# Editing a minibinder against an Agathobaculum recombinase

The surface in question belongs to a recombinase family protein from Agathobaculum. It is mostly helical, with short loops, and mixes hydrophobic side chains with charged ones. Our binder has 87 residues.

Target sequence: MEPRSFYYSCTPEADRETQFESFRSMGAHESEIFIDVCGHRKSSRSSLAMLKRIGLREGDRLTIPTLYCLSDLKKGLADELNWLRQHGIQLRIADIPMTMRCSDETEQRLASEMLYQVIDATVLKEREEKRQKQSEGIRAAQEKGVHIGRKPMERGAEFETLKQQWQRGEVSLREAGRRLGVTHQTFKKWVEEDHSER

Starting binder: MKDDDDDDDDDDDDDDEDYEEMFKDSGIYKFFREFFGDGDDEFEKTFARYMREFRKDNKDIEKTNKLMSRIFEELKEEVKKVLKEIP

Structure prediction before any mutation:
Amino acid sequence: MEPRSFYYSCTPEADRETQFESFRSMGAHESEIFIDVCGHRKSSRSSLAMLKRIGLREGDRLTIPTLYCLSDLKKGLADELNWLRQHGIQLRIADIPMTMRCSDETEQRLASEMLYQVIDATVLKEREEKRQKQSEGIRAAQEKGVHIGRKPMERGAEFETLKQQWQRGEVSLREAGRRLGVTHQTFKKWVEEDHSER
Amino acid sequence: MKDDDDDDDDDDDDDDEDYEEMFKDSGIYKFFREFFGDGDDEFEKTFARYMREFRKDNKDIEKTNKLMSRIFEELKEEVKKVLKEIP
């Protein structure tokens, strides 16, 4: 049985006719074209939802102009790509020409899988980077709010001076920690770490 | 002398060599890791496991590796461009 083909876009109302004509130029029949109007208030993807619920079956081809058509958010995009992958839908994306050139079902499935994996990895990486920046921002805000005499200075410069003074017996661990804005236990720990990192 | 033969059984439990060799030859593993930086080891293992199972259904491993490399090379810049526009 030959694979069925469907064409989907989520497009601003002003561009709807142009997008329809673009799908027709790709060989789409009118009955295979589904367009949601997006870009207002809350985008509604009701035609995509209908396609997924009662239209698309394993082995079907779905052509979209851009990944943007599937979701306004990267997380939603990853979810839609996973759905298409799990249901065996062959995804073709007009602005990713390699996906349009795949000539058989095996190439289409591989392209769809790799596309999903790249997008999902990007979502995971950006989520992790966001968590790191939030943690750094919270720590920086806490340091600024509770900073007691601490200079905005790299650990190496002031720390190295105090380490040498402590080694020469010119300051105590408690005094060295106080000057760096840390406990003497933290200062001692840093000295031990510095030896390991040499 | 019996202990020498037992060492070979551990190689069967550890198929990572065949798995990595197939994946490394595609070029996509190296490039993907460089492109995303400190790539998640869990991601790399999961992705490569899925691709290994996919290749069991496809007889031409060399064709599959070439296709993966081509797909990744064409995807990287296109996907980055699209994702930059999506929040």
């Amino acid at each position: 049985m030959e694979p069925r083909s469907f064409y989907y876009s989520c497009t601003p109302e002003a561009d709807r006719e142009t997008q329809f004509e673009s799908f027709r130029s790709m060989g789409a029949h009118e009955s295979e074209i589904f367009i949601d109007v997006c870009g207002h208030r809350k985008s509604s993807r009701s035609s995509l939802a209908m396609l997924k619920r009662i239209g698309l079956r394993e082995g079907d081809r779905l052509t979209i102009p851009t990944l943007y058509c599937l979701s306004d958010l990267k997380k939603g995009l990853a979810d839609e790509l996973n759905w298409l992958r799990q249901h065996g839908i062959q995804l073709r994306i007009a602005d990713i020409p390699m996906t349009m050139r795949c000539s058989d079902e095996t190439e289409q499935r591989l392209a769809s899988e790799m596309l999903y994996q790249v997008i999902d990895a990007t979502v995971l990486k950006e989520r992790e980077e966001k968590r790191q920046k939030q943690s750094e921002g919270i720590r920086a805000a806490q340091e600024k709010g509770v900073h007691i005499g601490r200079k905005p200075m790299e650990r190496g410069a002031e720390f190295e001076t105090l380490k040498q003074q402590w080694q020469r017996g010119e300051v105590s661990l408690r005094e060295a920690g106080r000057r760096l804005g840390v406990t003497h236990q933290t200062f001692k720990k840093w000295v031990e770490e510095d030896h390991s990192e040499r | 002398m019996k202990d020498d033969d037992d060492d070979d059984d551990d190689d069967d439990d550890d198929d990572d060599e065949d798995y990595e060799e197939m994946f490394k030859d595609s070029g996509i593993y190296k490039f993907f890791r460089e492109f995303f930086g400190d790539g998640d080891d869990e991601f790399e293992k999961t992705f490569a496991r899925y691709m290994r199972e996919f290749r069991k259904d496809n007889k031409d491993i060399e064709k599959t590796n070439k296709l993966m490399s081509r797909i990744f090379e064409e995807l990287k810049e296109e996907v980055k461009k699209v994702l930059k526009e999506i929040p």

All structures and binding outcomes here come from computation, with nothing measured. Each design edits the current lead and is compared with it. Edits always refer to the binder.

## Design 1: P87Q

Binder P87 is the final residue. The starting design has no reliably modelled placement, so its contacts are unknown. What's the binding outcome of P87Q?

Prediction: A reduction. Placement stays uncertain, leaving no contacts to explain why. The start remains the current lead.

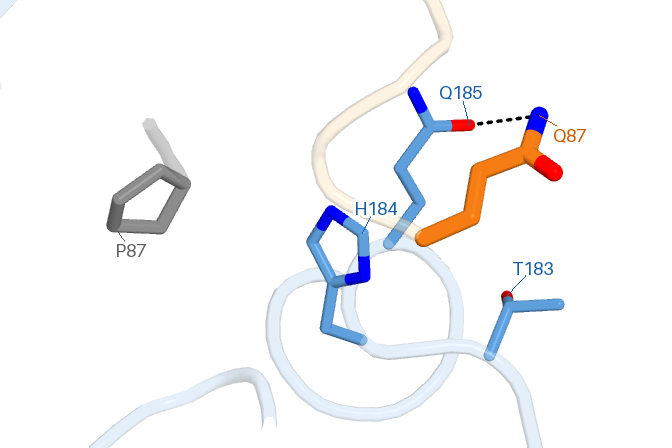
P87Q near target T183, H184 and Q185, with the old binder overlaid on the new pose; close-ups show the old side chain gray, the new one orange and target residues blue. The close-ups each come from a single predicted structure, whose polar contacts are dashed; the text follows the consensus of the predictions, so the two can differ.

## Design 2: D4L

Binder D4 lies in the acidic opening loop, with no known partner. Verdict on D4L?

Prediction: Neutral. Trading one charge for a hydrophobic group leaves the binder without a dependable position, and we drop the edit.

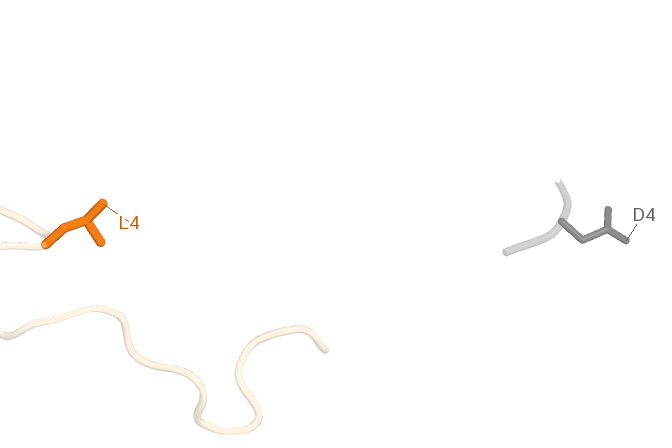
D4L, with the old binder overlaid on the new pose and no target residue near enough to draw.

## Design 3: F72D

Binder F72 is an aromatic residue in helix 4, its contacts also unknown. Can F72D be regarded as beneficial for engaging the target?

Prediction: No, it is inconsequential. With neither version reliably placed, this says little about the position. F72 stays.

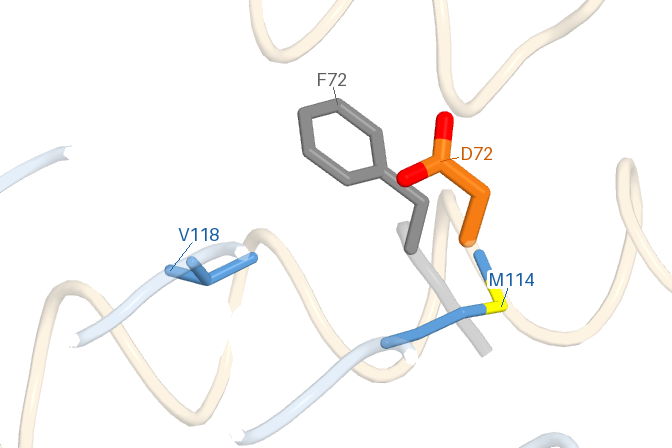
F72D beside target M114 and V118.

## Design 4: F32L and E85Y

Binder F32 is in helix 2 and E85 ends helix 4; neither has an established partner. What's the binding outcome of F32L with E85Y?

Prediction: No meaningful shift. The complex remains unresolved, and neither edit is kept.

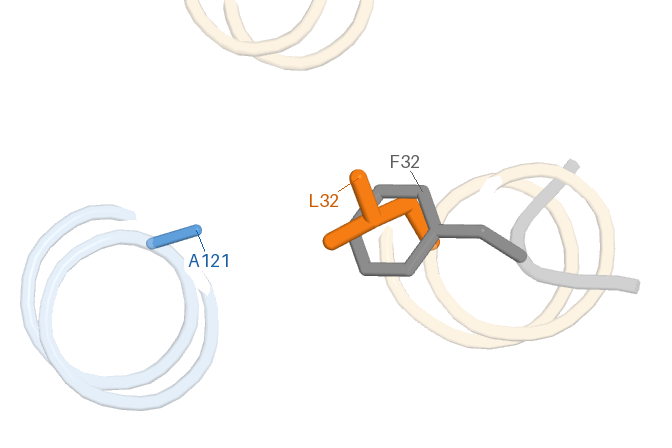
F32L near target A121, with the old binder overlaid on the new pose.

## Design 5: F36L, M68F and E78D

Binder F36 is in helix 2, while M68 and E78 are in helix 4, all without known contacts. Verdict on F36L, M68F and E78D?

Prediction: Beneficial. A credible interface appears: binder L36 meets target L124, binder F68 rests against target L110 and M114, and binder D78 touches target I96. Hydrophobic packing plausibly anchors it, though no single edit can take the credit. This becomes the current lead.

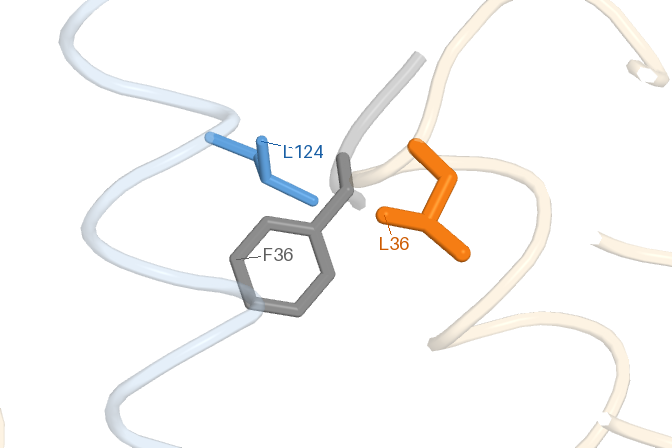
F36L beside target L124, with the old binder overlaid on the new pose.

## Design 6: F72W, K80T and K84L

In helix 4, binder F72 touches target M114, while K80 and K84 have no consistent partner. Can F72W, K80T and K84L be regarded as beneficial?

Prediction: Yes. Binder W72 reaches both M114 and V118 of the target; T80 and L84 remain unengaged. Binder F32 also gains target V118, and binder F54 gains target L110. The broader ring may cover the hydrophobic patch better, but it is not tested alone. All three edits carry forward.

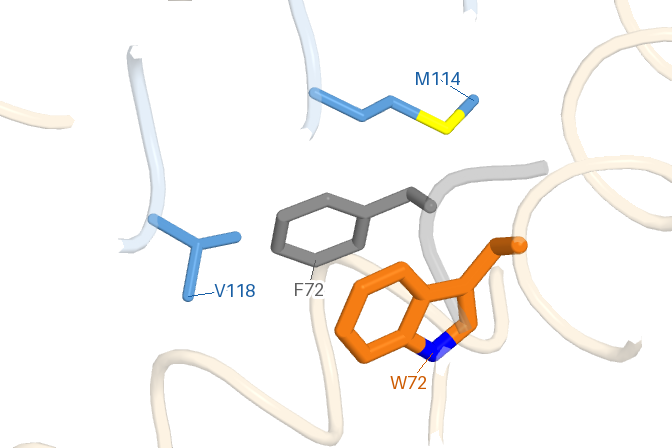
F72W against target M114 and V118.

## Design 7: D57Q and I86Q

Binder D57, in helix 3, forms a salt bridge with target R109. Binder I86, in the tail, nestles among target Y68, D72, L73, K74 and L77, with a backbone hydrogen bond to K74. What's the binding outcome of D57Q with I86Q?

Prediction: A large reduction. Binder Q57 only grazes target R109, and binder Q86 retains just target Y68. Despite gains elsewhere, binder L83 loses target T122 and its hydrogen bond to target K74. Losing the charge pair, the hydrophobic anchor or both could be responsible. We keep design 6.

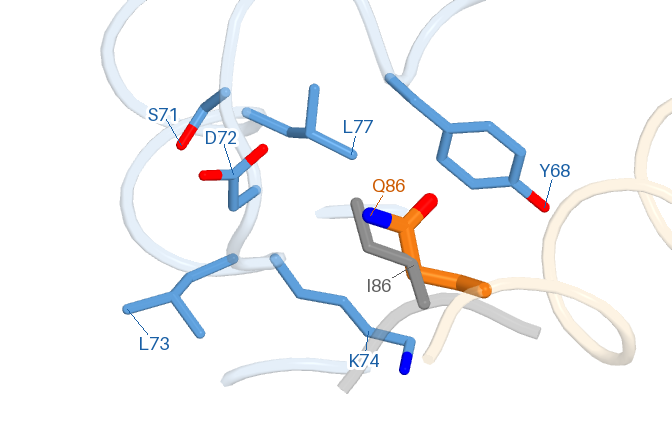
I86Q among target Y68, S71, D72, L73, K74 and L77.

## Design 8: L75F, D78G and L83F

Along helix 4, binder L75 touches target M98, A111 and M114, and binder D78 touches target I96. Binder L83 contacts target K74, I119 and T122. Verdict on L75F, D78G and L83F?

Prediction: Strongly detrimental. The binder can no longer be placed reliably. The rings may crowd sites that fit leucine, and glycine may weaken the helix; we cannot separate these effects. The current lead stands.

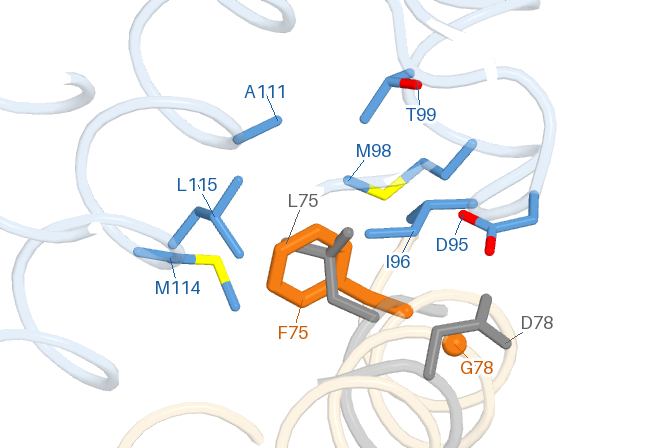
L75F and D78G near target D95, I96, M98, T99, A111, M114 and L115.

## Design 9: L36M and F54M

Binder L36 now lies against target A121. Binder F54, in helix 3, covers target T106 and L110. Can L36M with F54M be regarded as beneficial?

Prediction: No, the pair is detrimental. Binder M36 adds contact with target K125, including a backbone hydrogen bond, but binder M54 loses target T106. The binder repositions, with its F31 and F35 gaining contacts while its F32 leaves target V118. Flexible methionines may define the fit less well. Neither is kept.

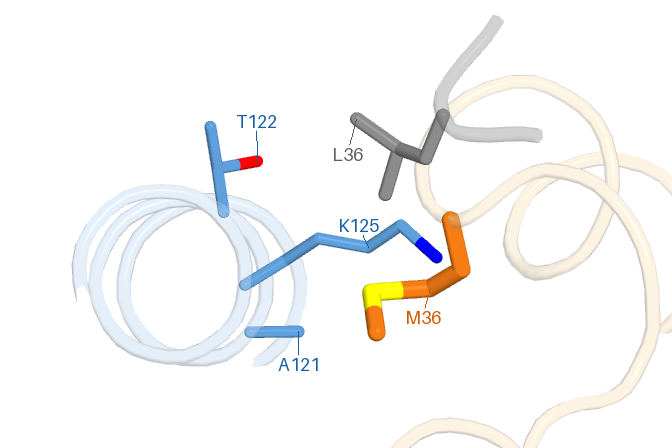
L36M near target A121, T122 and K125, with the old binder overlaid on the new pose.

## Design 10: L67K

Binder L67, in helix 4, leans on target E107. What's the binding outcome of L67K?

Prediction: A reduction. Binder K67 keeps that contact and adds a salt bridge to it, while binder I86 loses target D72. An exposed charge pair competes with water and may not repay the loss of leucine's hydrophobic bulk. The leucine stays.

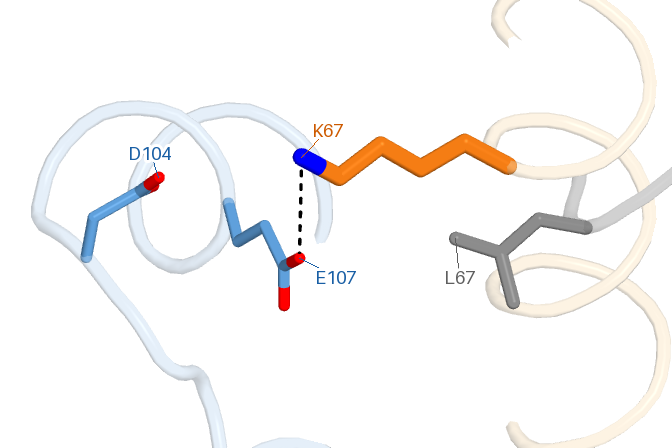
L67K near target D104 and E107, with the old binder overlaid on the new pose.

## Design 11: F54M and P87Q

Binder F54 touches target T106 and L110. Binder P87 rests on target L73 and shares a backbone-to-backbone hydrogen bond with target K74. Verdict on F54M with P87Q?

Prediction: Detrimental. Binder M54 again keeps only target L110, and binder Q87 merely brushes target K74. Proline's rigidity may hold the tail ready for its hydrogen bond, though either edit could contribute. Design 6 remains the current lead.

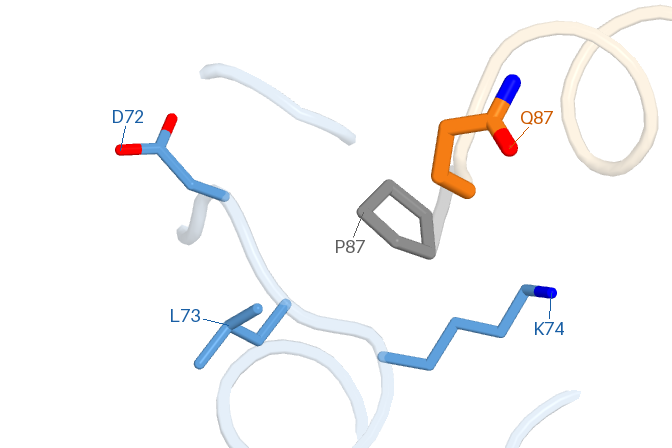
P87Q beside target D72, L73 and K74.

## Design 12: F32M and D38E

Binder F32 contacts target Q117, V118 and A121, while the loop residue D38 has no regular partner. Can F32M with D38E be regarded as beneficial?

Prediction: Yes. Yet binder M32 touches only target V118, binder F31 loses that same residue, and binder E38 stays unengaged. The contacts do not explain the gain. Both edits enter the current lead.

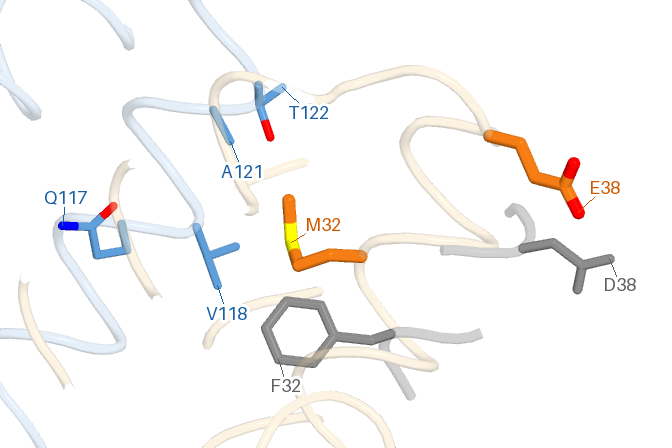
F32M and D38E, with target Q117, V118, A121 and T122.

## Design 13: F43D

Binder F43, in helix 3, lies across target Q117 and A121. What's the binding outcome of F43D?

Prediction: A reduction. Binder D43 gives up both for a salt bridge with target R174. Binder F31 and Y50 gain contacts, while binder F54 loses target T106. A small, charged group probably cannot replace the ring's cover over the target helix. We retain F43.

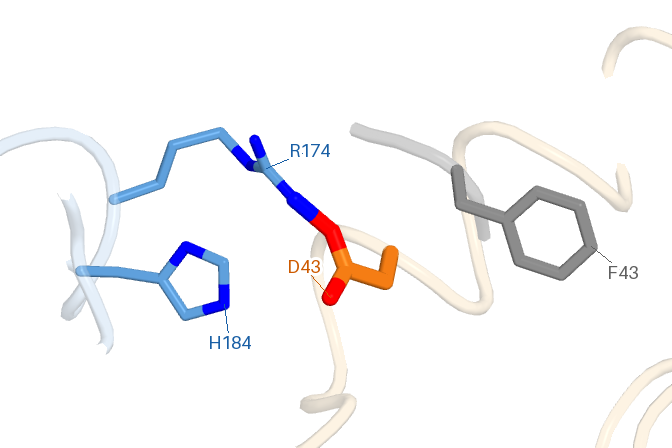
F43D near target R174 and H184, with the old binder overlaid on the new pose.

## Design 14: D40T

Binder D40, in helix 3, makes no lasting contact with the target. Verdict on D40T?

Prediction: Beneficial. Binder T40 makes none either. Target L110 gains binder Y50 and loses binder F54, and binder L36 loses a backbone hydrogen bond to target K125. The effect seems indirect, with no clear cause in the contacts. This is now the current lead.

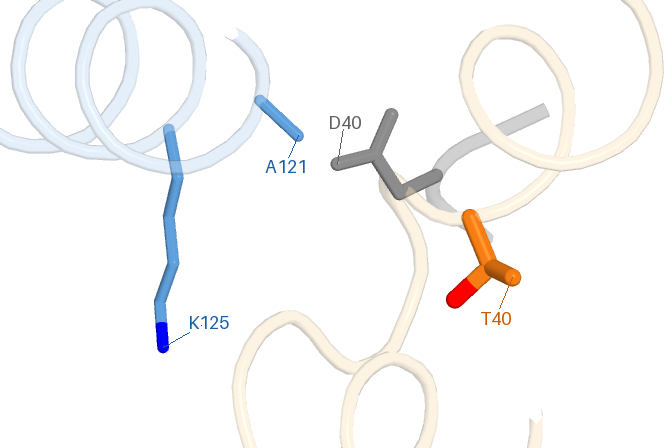
D40T near target A121 and K125.

## Design 15: F54M, K76V and D78E

Binder F54 touches target T106, binder K76 in helix 4 has no stable partner, and binder D78 meets target I96. Can F54M, K76V and D78E be regarded as beneficial?

Prediction: No, they are strongly detrimental. Binder M54 moves to target E107, binder V76 reaches target V118, and binder E78 keeps target I96. The binder settles differently, gaining a salt bridge from its K59 to target D104, but its I28 and M32 leave the patch at target M114 and V118. That loss of helix 2 packing may outweigh the gains. All three edits are dropped.

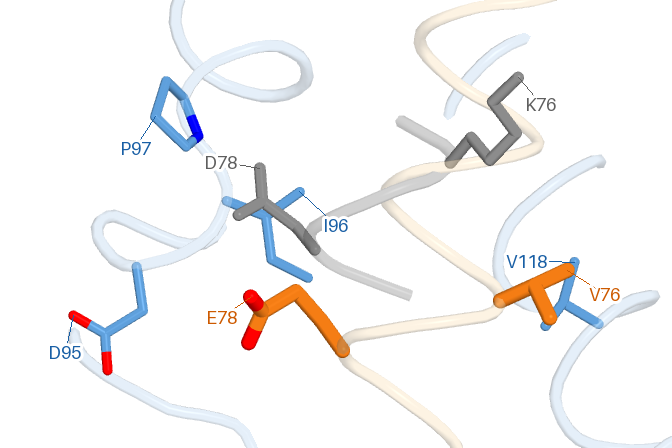
D78E and K76V near target D95, I96, P97 and V118.

## Design 16: F43D, T64I and E74K

Binder F43 covers target Q117 and A121. In helix 4, binder T64 is unengaged, while binder E74 touches target M98 and forms a salt bridge with target R101. What's the binding outcome of F43D, T64I and E74K?

Prediction: A large reduction, with no trustworthy placement left. F43D is already unfavorable alone, and a lysine facing target R101 could add repulsion. The current lead is unchanged.

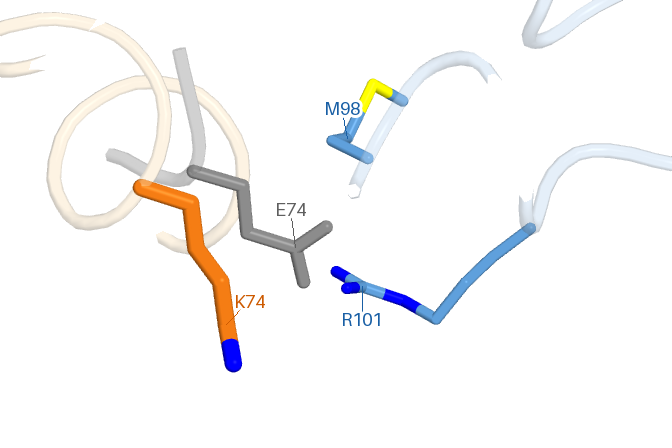
E74K near target M98 and R101, with the variant overlaid on the earlier design's pose.

## Design 17: E74K and L83I

Binder E74 pairs with target R101 and touches M98. Binder L83 contacts target I119 and T122, with a backbone hydrogen bond to target K74. Verdict on E74K with L83I?

Prediction: Strongly detrimental. Again the interface becomes uncertain. Charge reversal is the shared suspect, although isoleucine's branching near the backbone may also suit this helix poorly. Neither edit is kept.

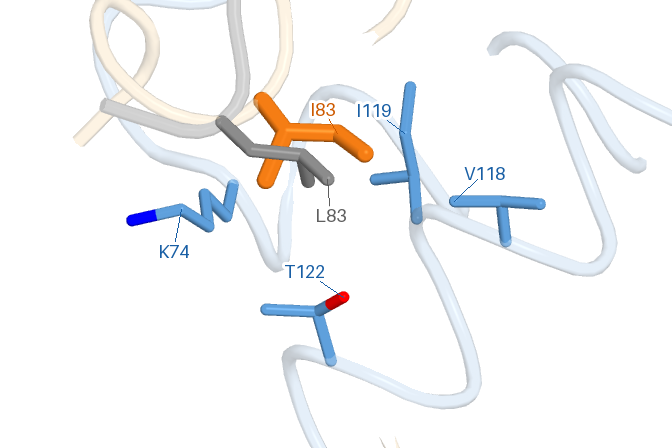
L83I near target K74, V118, I119 and T122, with the variant overlaid on the earlier design's pose.

## What does this target want from a binder?

Design 14 is the overall best, predicted to bind far better than the start through a confidently modelled interface. It carries F32M, F36L, D38E, D40T, M68F, F72W, E78D, K80T and K84L.

Final binder: MKDDDDDDDDDDDDDDEDYEEMFKDSGIYKFMREFLGEGTDEFEKTFARYMREFRKDNKDIEKTNKLFSRIWEELKEDVTKVLLEIP

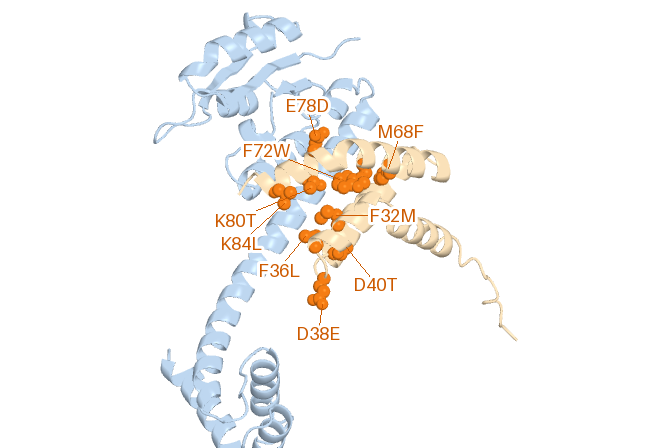
The final complex, with the target pale blue, the binder pale orange and side chains that differ from the start as orange spheres.

The predictions favor broad hydrophobic cover of the target helix running through L110, M114, V118 and A121. Binder helix 4 supplies aromatic F68 and W72 and aliphatic L67, I71, L75 and V79. Binder I28, M32, F35 and L36 contribute from helix 2, and F43, F47, Y50 and F54 add rings from helix 3.

At the binder's tail, they favor leucine at 83, isoleucine at 86 and proline at 87, whose backbones hydrogen-bond to target K74. Complementary charges flank the core: binder E74 with target R101, and binder R70 with target E107. Many of these preferences rest on contacts or grouped edits alone.

The predictions argue most directly against trading hydrophobic contact for a salt bridge at binder 43 or 67. With less certainty about individual edits, they also disfavor lysine at binder 74, methionine at 54, glutamine in the tail, and reshaping the leucines at 75 and 83.